# Fitting a nanobody to a ubiquitin-conjugating enzyme/RWD-like protein

The exposed face of a β-sheet poses a mixed chemical problem. Its hydrophobic side chains favor burial, while their polar and charged neighbors give up water only at a cost. The site considered here, on a eukaryotic ubiquitin-conjugating enzyme/RWD-like protein, combines such strands with adjoining loops and part of a helix. The binder is a nanobody.

Target sequence: MAQIPRNFRLLEELEKGEKGIGDGTCSYGLANDDLLMHDWHATILGPPHSVHENRIYSLKIYCGEKYPDEPPVVHFASRINIPSVNAQTGLVEPGRLPCLAQWRRNYSLETILTELRREMSTLGRKLPQPAEGTMF

Starting nanobody: QVQLQESGGGLVQAGGSLRLSCAASGSSFKIFLLTWYRQAPGKQREWVATMLGKIRTLYASSVEGRFTLSRDNAKNTVYLQMNSLKPEDTAVYYCNLIRGYSQYWGQGTQVTVSS

Here is the predicted structure of the unmutated complex.
């Protein structure tokens, strides 16, 4: 069974991301006109009833040449204090997010953003947060 | 260097409408992530609405159904159409642009809604 080429997989993800995923609370798209689709931009709307409520979080995502066989590199650009994110750099630590720690080819940008938003609902509620609108 | 200029604020009666503009100027670039915030006297700044990329828009629950984002790519401008205005919408409205790790703010435009 032939695997779908990287660029077709990313074009499928682009269509989903531009429509808005998870009832529209997460979105993602290309950050530039690079035909190899390396650089992506994403947003997460902070979950209601959390310390993140009504905050818009900007993320940068890098899909390397071996994506989706290898995971992307994910950074928060907007400052955030949640366990999966390096407090100094905004890097989403691969060992601290389940889908990145046990990456599988059928996982996606949607998978990553959904897990991050879920962490914000369950764990971030109890952690002090940087001032709204600050950047790494 | 990016500069943001808000315009379109003013005094309006409750039930009225205003359209705010946020025009971006600088080197050739496209607006990707533009957010409207507002701040009333003595209150914390509040998120109002966000435009992401070409078509994605998000709204705070307090304004959903009344406020609408749109854009004019030729003018590099994002609009916030505010309908059915209420006294509680009175605030200084700011636009904010995020590109990568850089963040840009406008100077703000006053909206006052009288009873």
């Amino acid at each position: 069974m032939a695997q779908i080429p990287r660029n077709f997989r990313l074009l499928e993800e682009l269509e989903k991301g531009e429509k808005g995923i998870g009832d529209g609370t997460c979105s993602y798209g290309l950050a530039n006109d690079d035909l190899l689709m390396h650089d992506w931009h994403a947003t997460i709307l902070g979950p209601p009833h959390s310390v993140h409520e009504n905050r818009i979080y900007s993320l940068k995502i890098y899909c390397g040449e071996k994506y989706p066989d290898e995971p992307p590199v994910v950074h928060f650009a907007s400052r955030i204090n949640i366990p999966s994110v390096n407090a100094q750099t905004g890097l989403v630590e691969p060992g601290r997010l389940p889908c990145l720690a046990q990456w599988r080819r059928n996982y996606s940008l949607e998978t990553i953003l959904t897990e991050l938003r879920r962490e914000m609902s369950t764990l971030g509620r109890k952690l002090p947060q940087p001032a709204e609108g600050t950047m790494f | 260097q990016v500069q943001l200029q808000e315009s379109g604020g003013g005094l309006v009666q409750a039930g009225g409408s205003l359209r705010l503009s946020c025009a971006a100027s600088g080197s050739s670039f496209k607006i990707f992530l533009l957010t409207w915030y507002r701040q009333a006297p003595g209150k914390q700044r509040e998120w109002v609405a966000t435009m992401l990329g070409k078509i994605r828009t998000l709204y705070a629950s307090s304004v959903e159904g009344r406020f609408t984002l749109s854009r004019d790519n030729a003018k590099n401008t994002v609009y916030l159409q505010m309908n059915s205005l209420k006294p509680e919408d009175t605030a200084v409205y700011y636009c904010n642009l995020i590109r990568g790790y850089s963040q840009y703010w406008g100077q703000g435009t006053q909206v006052t809604v009288s009873s």

Every structure and outcome below reflects a computer model's picture of the interface, and none is a laboratory measurement. Numbering runs sequentially along each chain, not by an antibody scheme. Each trial mutates the template, meaning the best design so far, and is judged against it.

## Trial 1: L to Y at position 33, Y to L at position 101

With L to Y at position 33 in CDR1 and Y to L at position 101 in CDR3, predicted affinity decreases. One loop gains an aromatic ring and the other loses one. Neither the starting nanobody nor the mutant is placed reliably on the target, so contacts cannot explain the result.

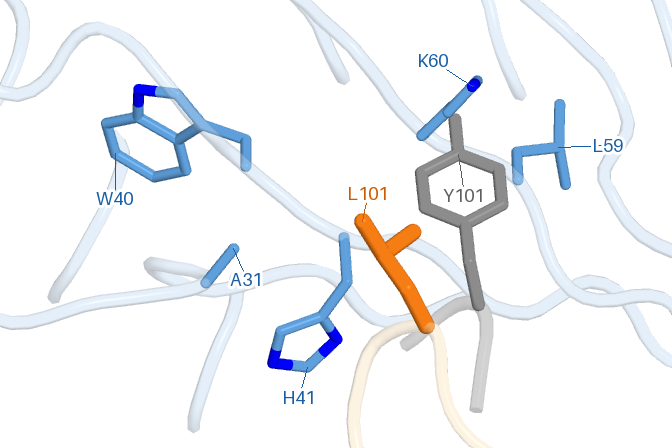
Y to L at position 101 near target H41 and K60, with the old binder overlaid on the new pose, the old side chain gray, the new one orange and target residues blue. Each close-up shows one of several predicted models, with close polar atoms joined by dashes; only those that persist from model to model count as bonds in the text.

## Trial 2: L to I at position 52, I to L at position 55, R to G at position 56

Three CDR2 mutations, L to I at position 52, I to L at position 55 and R to G at position 56, together underperform in silico. Two exchange isomers, and the third removes a charged side chain. The binding mode stays uncertain, as does the cause.

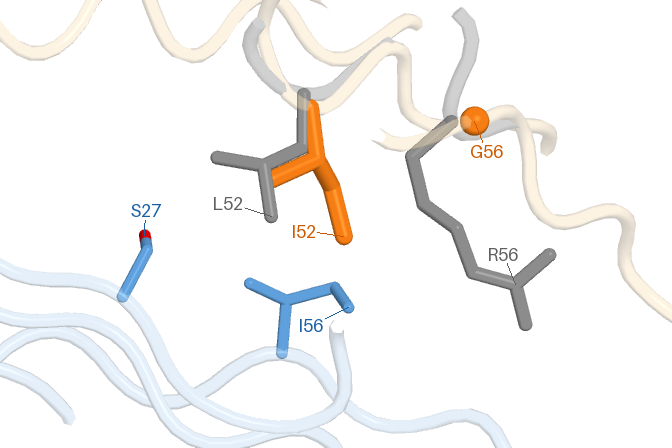
R to G at position 56 and L to I at position 52 near target S27 and I56, with the old binder overlaid on the new pose.

## Trial 3: Q to I at position 103

The predicted effect of Q to I at position 103 is negative. A branched hydrocarbon replaces an amide in CDR3, but there is no dependable geometry in which to interpret it.

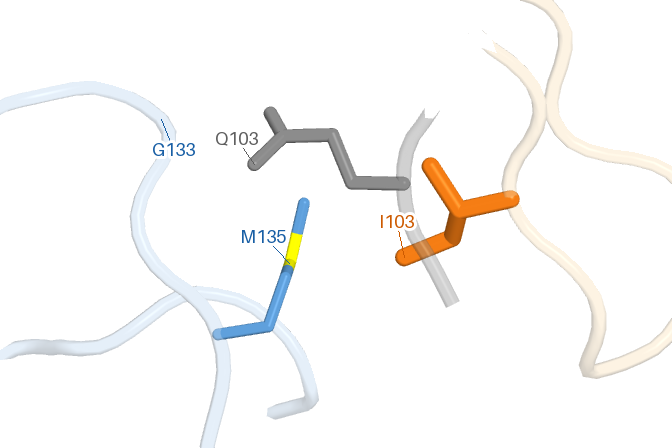
Q to I at position 103 near target G133 and M135.

## Trial 4: Y to F at position 101

Y to F at position 101 is expected to give a weaker binder. The CDR3 ring loses only its hydroxyl, and its partners remain undefined. The starting sequence is still the template.

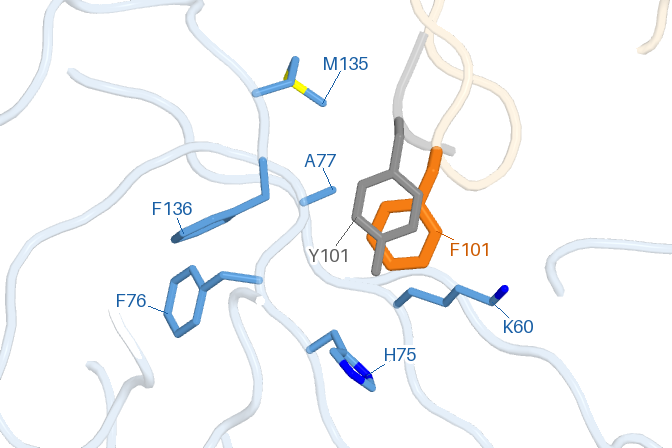
Y to F at position 101 near target K60, A77 and M135.

## Trial 5: I to Y at position 31

On mutating I to Y at position 31, predicted affinity increases greatly. The nanobody now adopts a well-defined pose, with this CDR1 tyrosine lying against target L30, A31, N32 and D33, where a strand runs into a loop. Tyrosine plausibly suits this stretch because its broad ring can cover nonpolar atoms while its hydroxyl tolerates polar neighbors. The mutant becomes the template.

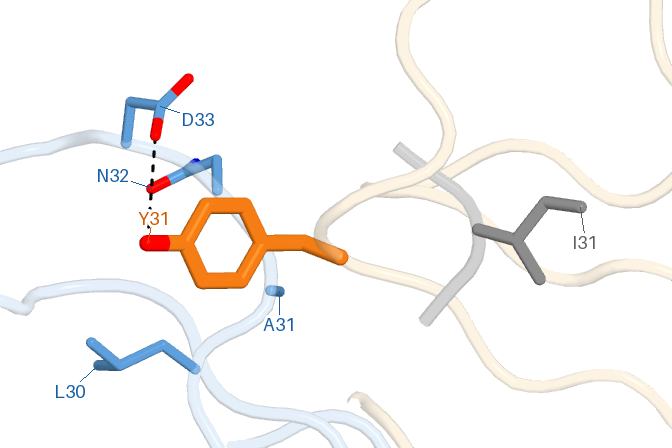
I to Y at position 31 beside target L30, A31, N32 and D33, with the old binder overlaid on the new pose.

## Trial 6: G to S at position 53, Y to F at position 101

Combining G to S at position 53 with Y to F at position 101 greatly improves predicted binding. In CDR2, the glycine has no stable partner, whereas the serine grazes target L30. In CDR3, Y101 hydrogen-bonds to target D39 and rests on target K60. F101 gives up that hydrogen bond, lies against both residues and forms a backbone hydrogen bond to target K60. Framework W105 also gains contact with target M135.

Losing the hydroxyl may let CDR3 settle differently, but the credit cannot be divided. The same mutation is unfavorable in trial 4, so either its effect depends on context or the serine supplies the gain. Both mutations are carried forward.

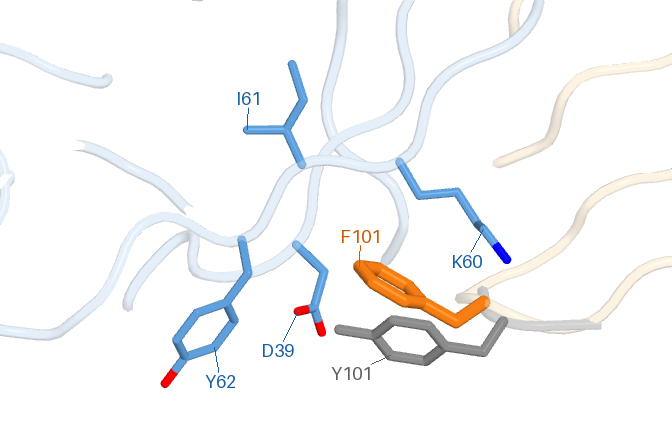
Y to F at position 101 beside target D39 and K60.

## Trial 7: F to Y at position 32, G to A at position 100

Predicted binding is reduced by F to Y at position 32 with G to A at position 100. The CDR1 ring loses its faint contact with target H41. In CDR3, A100 leans on target K60 but lacks the glycine's backbone hydrogen bond to target H41. Binder I98 also leaves that histidine, and R56 loses its hydrogen bond to target S27. New contacts elsewhere apparently do not compensate.

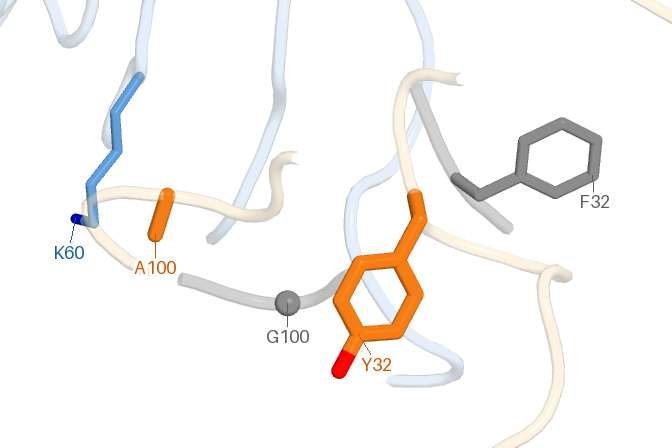
G to A at position 100 and F to Y at position 32 with target K60, the old binder overlaid on the new pose.

## Trial 8: Y to F at position 31, F to L at position 101

The mutant with Y to F at position 31 and F to L at position 101 is expected to be a much weaker binder. F31 keeps the tyrosine's neighbors. L101, however, only brushes target K60, losing the backbone hydrogen bond and the contact with target D39. Binder Q103 also loses its hydrogen bond to the backbone of target F136. The contacts point toward position 101, although the missing hydroxyl at position 31 may contribute.

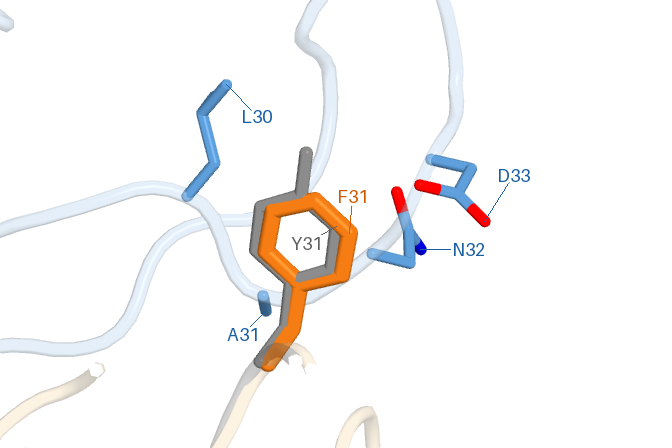
Y to F at position 31 beside target L30, A31, N32 and D33.

## Trial 9: K to R at position 30, I to M at position 98, Q to N at position 103

A design with K to R at position 30, I to M at position 98 and Q to N at position 103 outperforms the template in silico. Neither residue at binder position 30 engages the target steadily. Where I98 touches target H41, M98 reaches target K60 as well, perhaps because its flexible, unbranched chain can lie along both. The shorter N103 stays on target M135 without the hydrogen bond to target F136, and F101 loses its backbone hydrogen bond.

Better packing may outweigh those lost bonds. All three mutations enter the template.

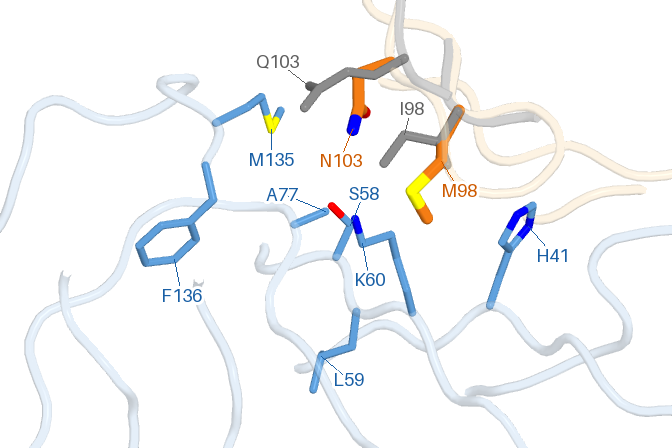
I to M at position 98 and Q to N at position 103 near target H41, K60, M135 and F136.

## Trial 10: N to I at position 96, M to Q at position 98

Predicted affinity decreases with N to I at position 96 and M to Q at position 98, both in CDR3. Either residue at position 96 just skims target M135. Q98 exchanges the packing against target H41 and K60 for a hydrogen bond to target S58, and N103 leaves target M135. Glutamine is close to methionine in size but costlier to remove from water, a cost its new bond may not repay.

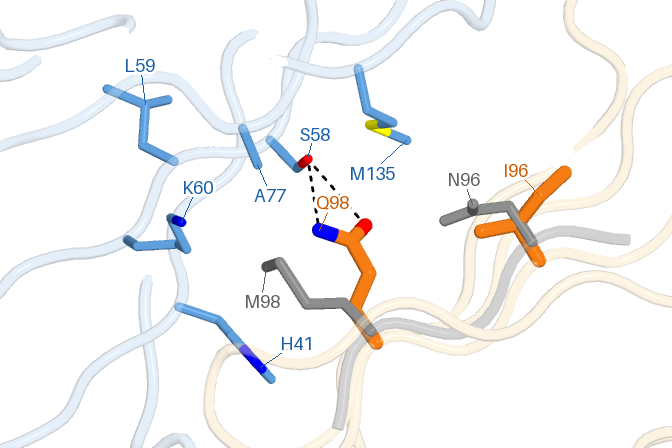
M to Q at position 98 and N to I at position 96 near target H41, S58, K60 and M135.

## Trial 11: Y to F at position 31, R to W at position 56

Pairing Y to F at position 31 with R to W at position 56 has a negative predicted effect. F31 again keeps the same neighbors. W56 covers target S27 and T43 but lacks the arginine's hydrogen bond to that serine. Since contacts are gained elsewhere, the loss of polar groups at one or both positions is a plausible cause.

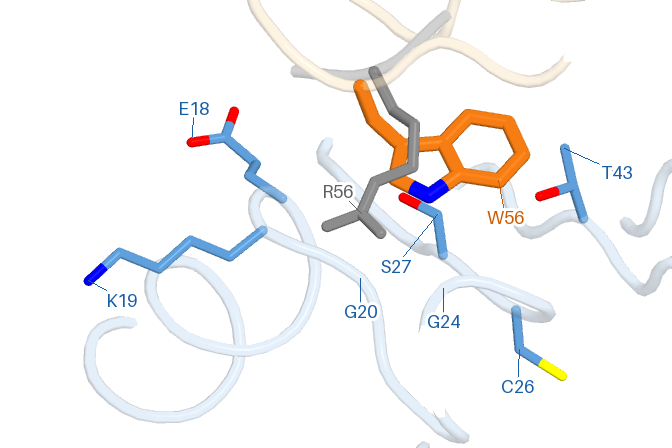
R to W at position 56 near target E18, S27 and T43.

## Trial 12: L to V at position 52

L to V at position 52 reduces predicted binding. Leucine sits against target S27 and Y28, while the shorter valine scarcely reaches target S27 and T43. Binder R56 loses its hydrogen bond to target S27, and W105 parts from target M135. The leucine's reach appears to help seat CDR2 on the strand.

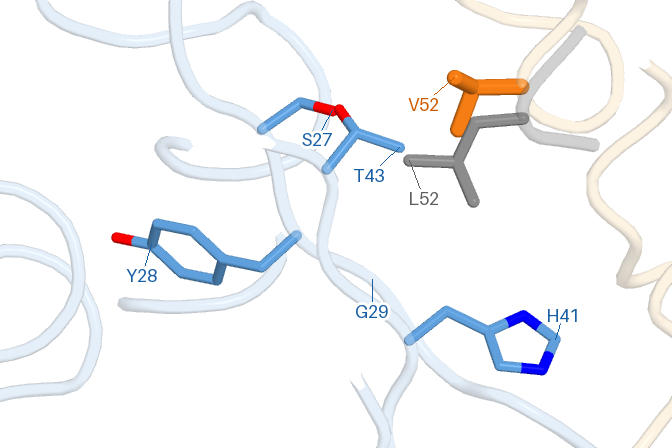
L to V at position 52 beside target S27, Y28 and T43.

## Trial 13: Y to L at position 31, R to L at position 56

With Y to L at position 31 and R to L at position 56, predicted affinity decreases sharply. L31 has no lasting contact where tyrosine covers target L30 through D33. L56 lies on target G24 and T25 instead of bonding to target S27, and the nanobody takes a different pose. Removing a ring and a hydrogen-bond donor together probably costs the original orientation its anchors.

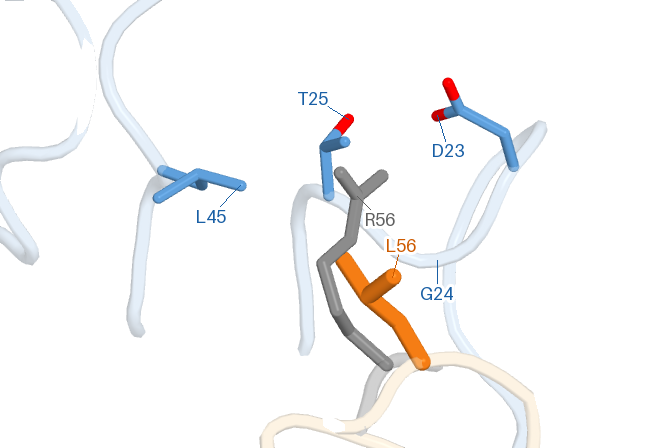
R to L at position 56 near target G24 and T25, with the old binder overlaid on the new pose.

## Trial 14: F to Y at position 32, L to F at position 52, M to S at position 98

The combination of F to Y at position 32, L to F at position 52 and M to S at position 98 underperforms in silico. F52 keeps the leucine's partners and spreads over target G29, H41, A42 and T43. Meanwhile Y32 and S98 have no stable partners, G100 loses its hydrogen bond to target H41, and F101 leaves target D39. A loosened CDR3 may outweigh the broader CDR2 contact, but the value of F52 alone is unresolved.

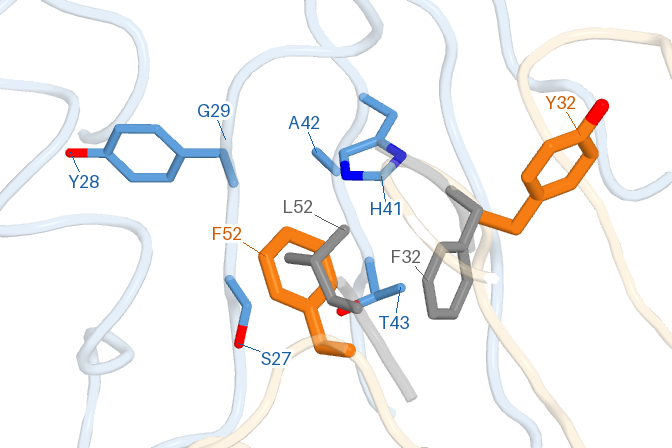
L to F at position 52 and F to Y at position 32 near target S27, Y28, H41 and T43.

## Trial 15: L to D at position 33

The predicted effect of L to D at position 33 is strongly negative. This CDR1 leucine spans target H41, T43 and S58, whereas aspartate only hydrogen-bonds to the threonine. The pose shifts, framework Y37 leaves target E132 and G133, and W47 loses its backbone hydrogen bond to target E132. Although the leucine's partners are polar, a short charged group probably fills the space poorly and is expensive to bury.

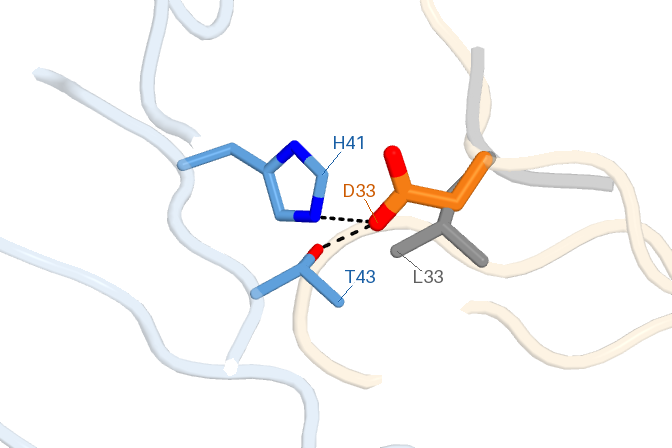
L to D at position 33 beside target H41 and T43, with the old binder overlaid on the new pose.

## Trial 16: G to V at position 100, F to D at position 101

Predicted binding is greatly reduced by G to V at position 100 with F to D at position 101. V100 touches target A31 and D39, and its backbone bonds to target K60 in place of target H41. D101 retains none of the ring's contacts and forms no steady salt bridge with target K60. Repulsion from target D39 and a loop reshaped by valine are both possible causes.

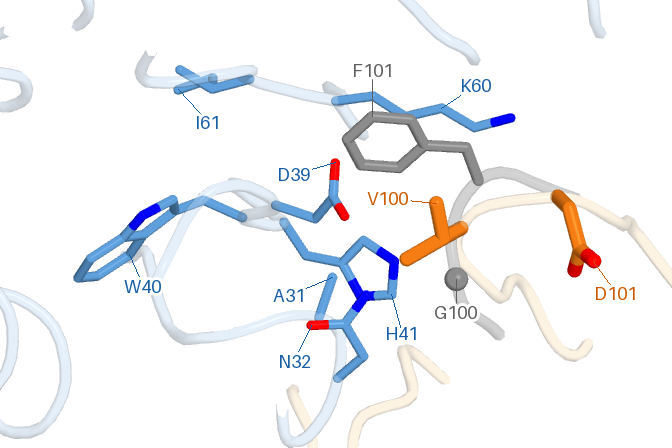
G to V at position 100 and F to D at position 101 near target A31, D39, H41 and K60.

## Trial 17: R to K at position 30

Reverting R to K at position 30 leaves predicted binding essentially unchanged. Neither basic side chain holds a target contact, and the template keeps R30. By inference, the gain in trial 9 comes from position 98, position 103 or both.

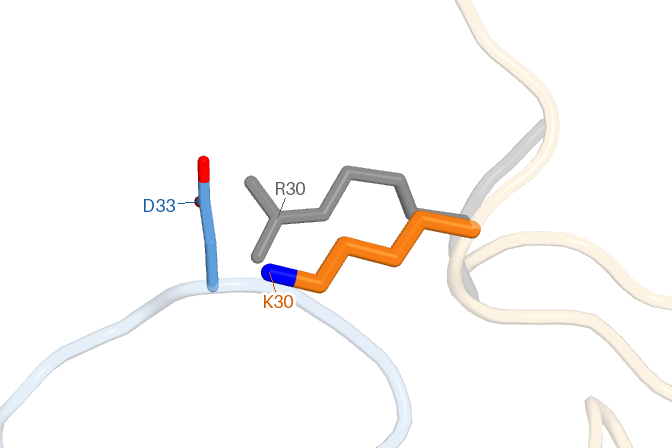
R to K at position 30 with target D33.

## Trial 18: T to M at position 35, I to K at position 55, M to S at position 98

A much weaker binder is expected from T to M at position 35, I to K at position 55 and M to S at position 98. Position 35 stays in marginal contact with target I56. K55 loses the isoleucine's contact with target E18 despite its complementary charge. S98 gives up target H41 and K60 and only grazes target M135. The pose shifts, plausibly because two hydrophobic contacts disappear at once.

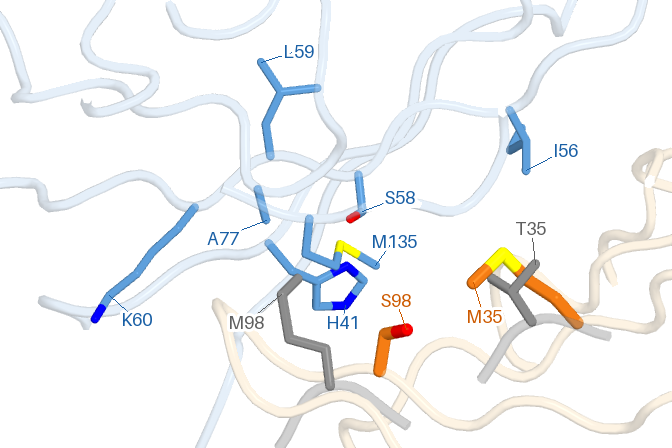
M to S at position 98 and T to M at position 35 near target H41, I56, K60 and M135.

## What the target favors

The best design is the template from trial 9, which far outperforms the start in silico and has a confidently predicted interface. It carries the new residues R30, Y31, S53, M98, F101 and N103.

Final nanobody: QVQLQESGGGLVQAGGSLRLSCAASGSSFRYFLLTWYRQAPGKQREWVATMLSKIRTLYASSVEGRFTLSRDNAKNTVYLQMNSLKPEDTAVYYCNLMRGFSNYWGQGTQVTVSS

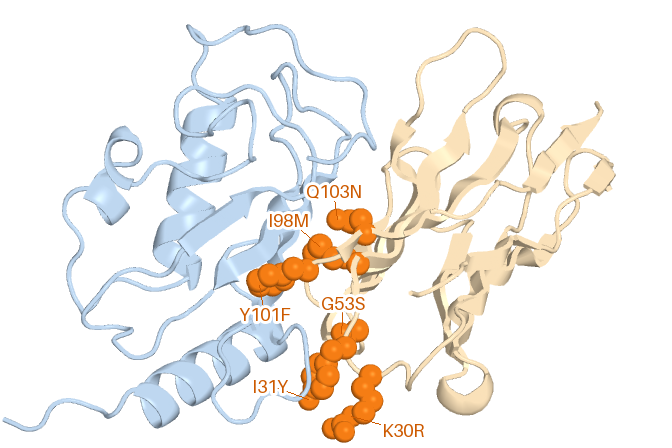
The final complex, with the target pale blue, the binder pale orange and side chains that differ from the start as orange spheres.

Single mutations give the clearest guidance. The predictions favor tyrosine at binder position 31 against target L30 through D33, leucine at position 33 over target H41, T43 and S58, and a side chain with leucine's reach at position 52 against target S27 and Y28. Position 30 accepts either lysine or arginine.

Combined mutations suggest, less firmly, a flexible hydrophobic M98 across target H41 and K60, a glycine at position 100 whose backbone bonds to target H41, and an aromatic F101 on target D39 and K60. In CDR2 they favor keeping I55 against target E18 and R56 bonded to target S27. Binder N103 and the framework aromatics Y37, W47 and W105 complete the modelled interface around target L45, I56, E132, G133 and M135.

The predictions disfavor aspartate at position 33 and a shortened side chain at position 52. Designs with a polar residue at position 98, a side chain at position 100 or no ring at position 101 also fall behind. Although much of this site is polar, the predictions favor covering it with well-fitted hydrophobic and aromatic side chains over trading that packing for a new hydrogen bond or an opposite charge.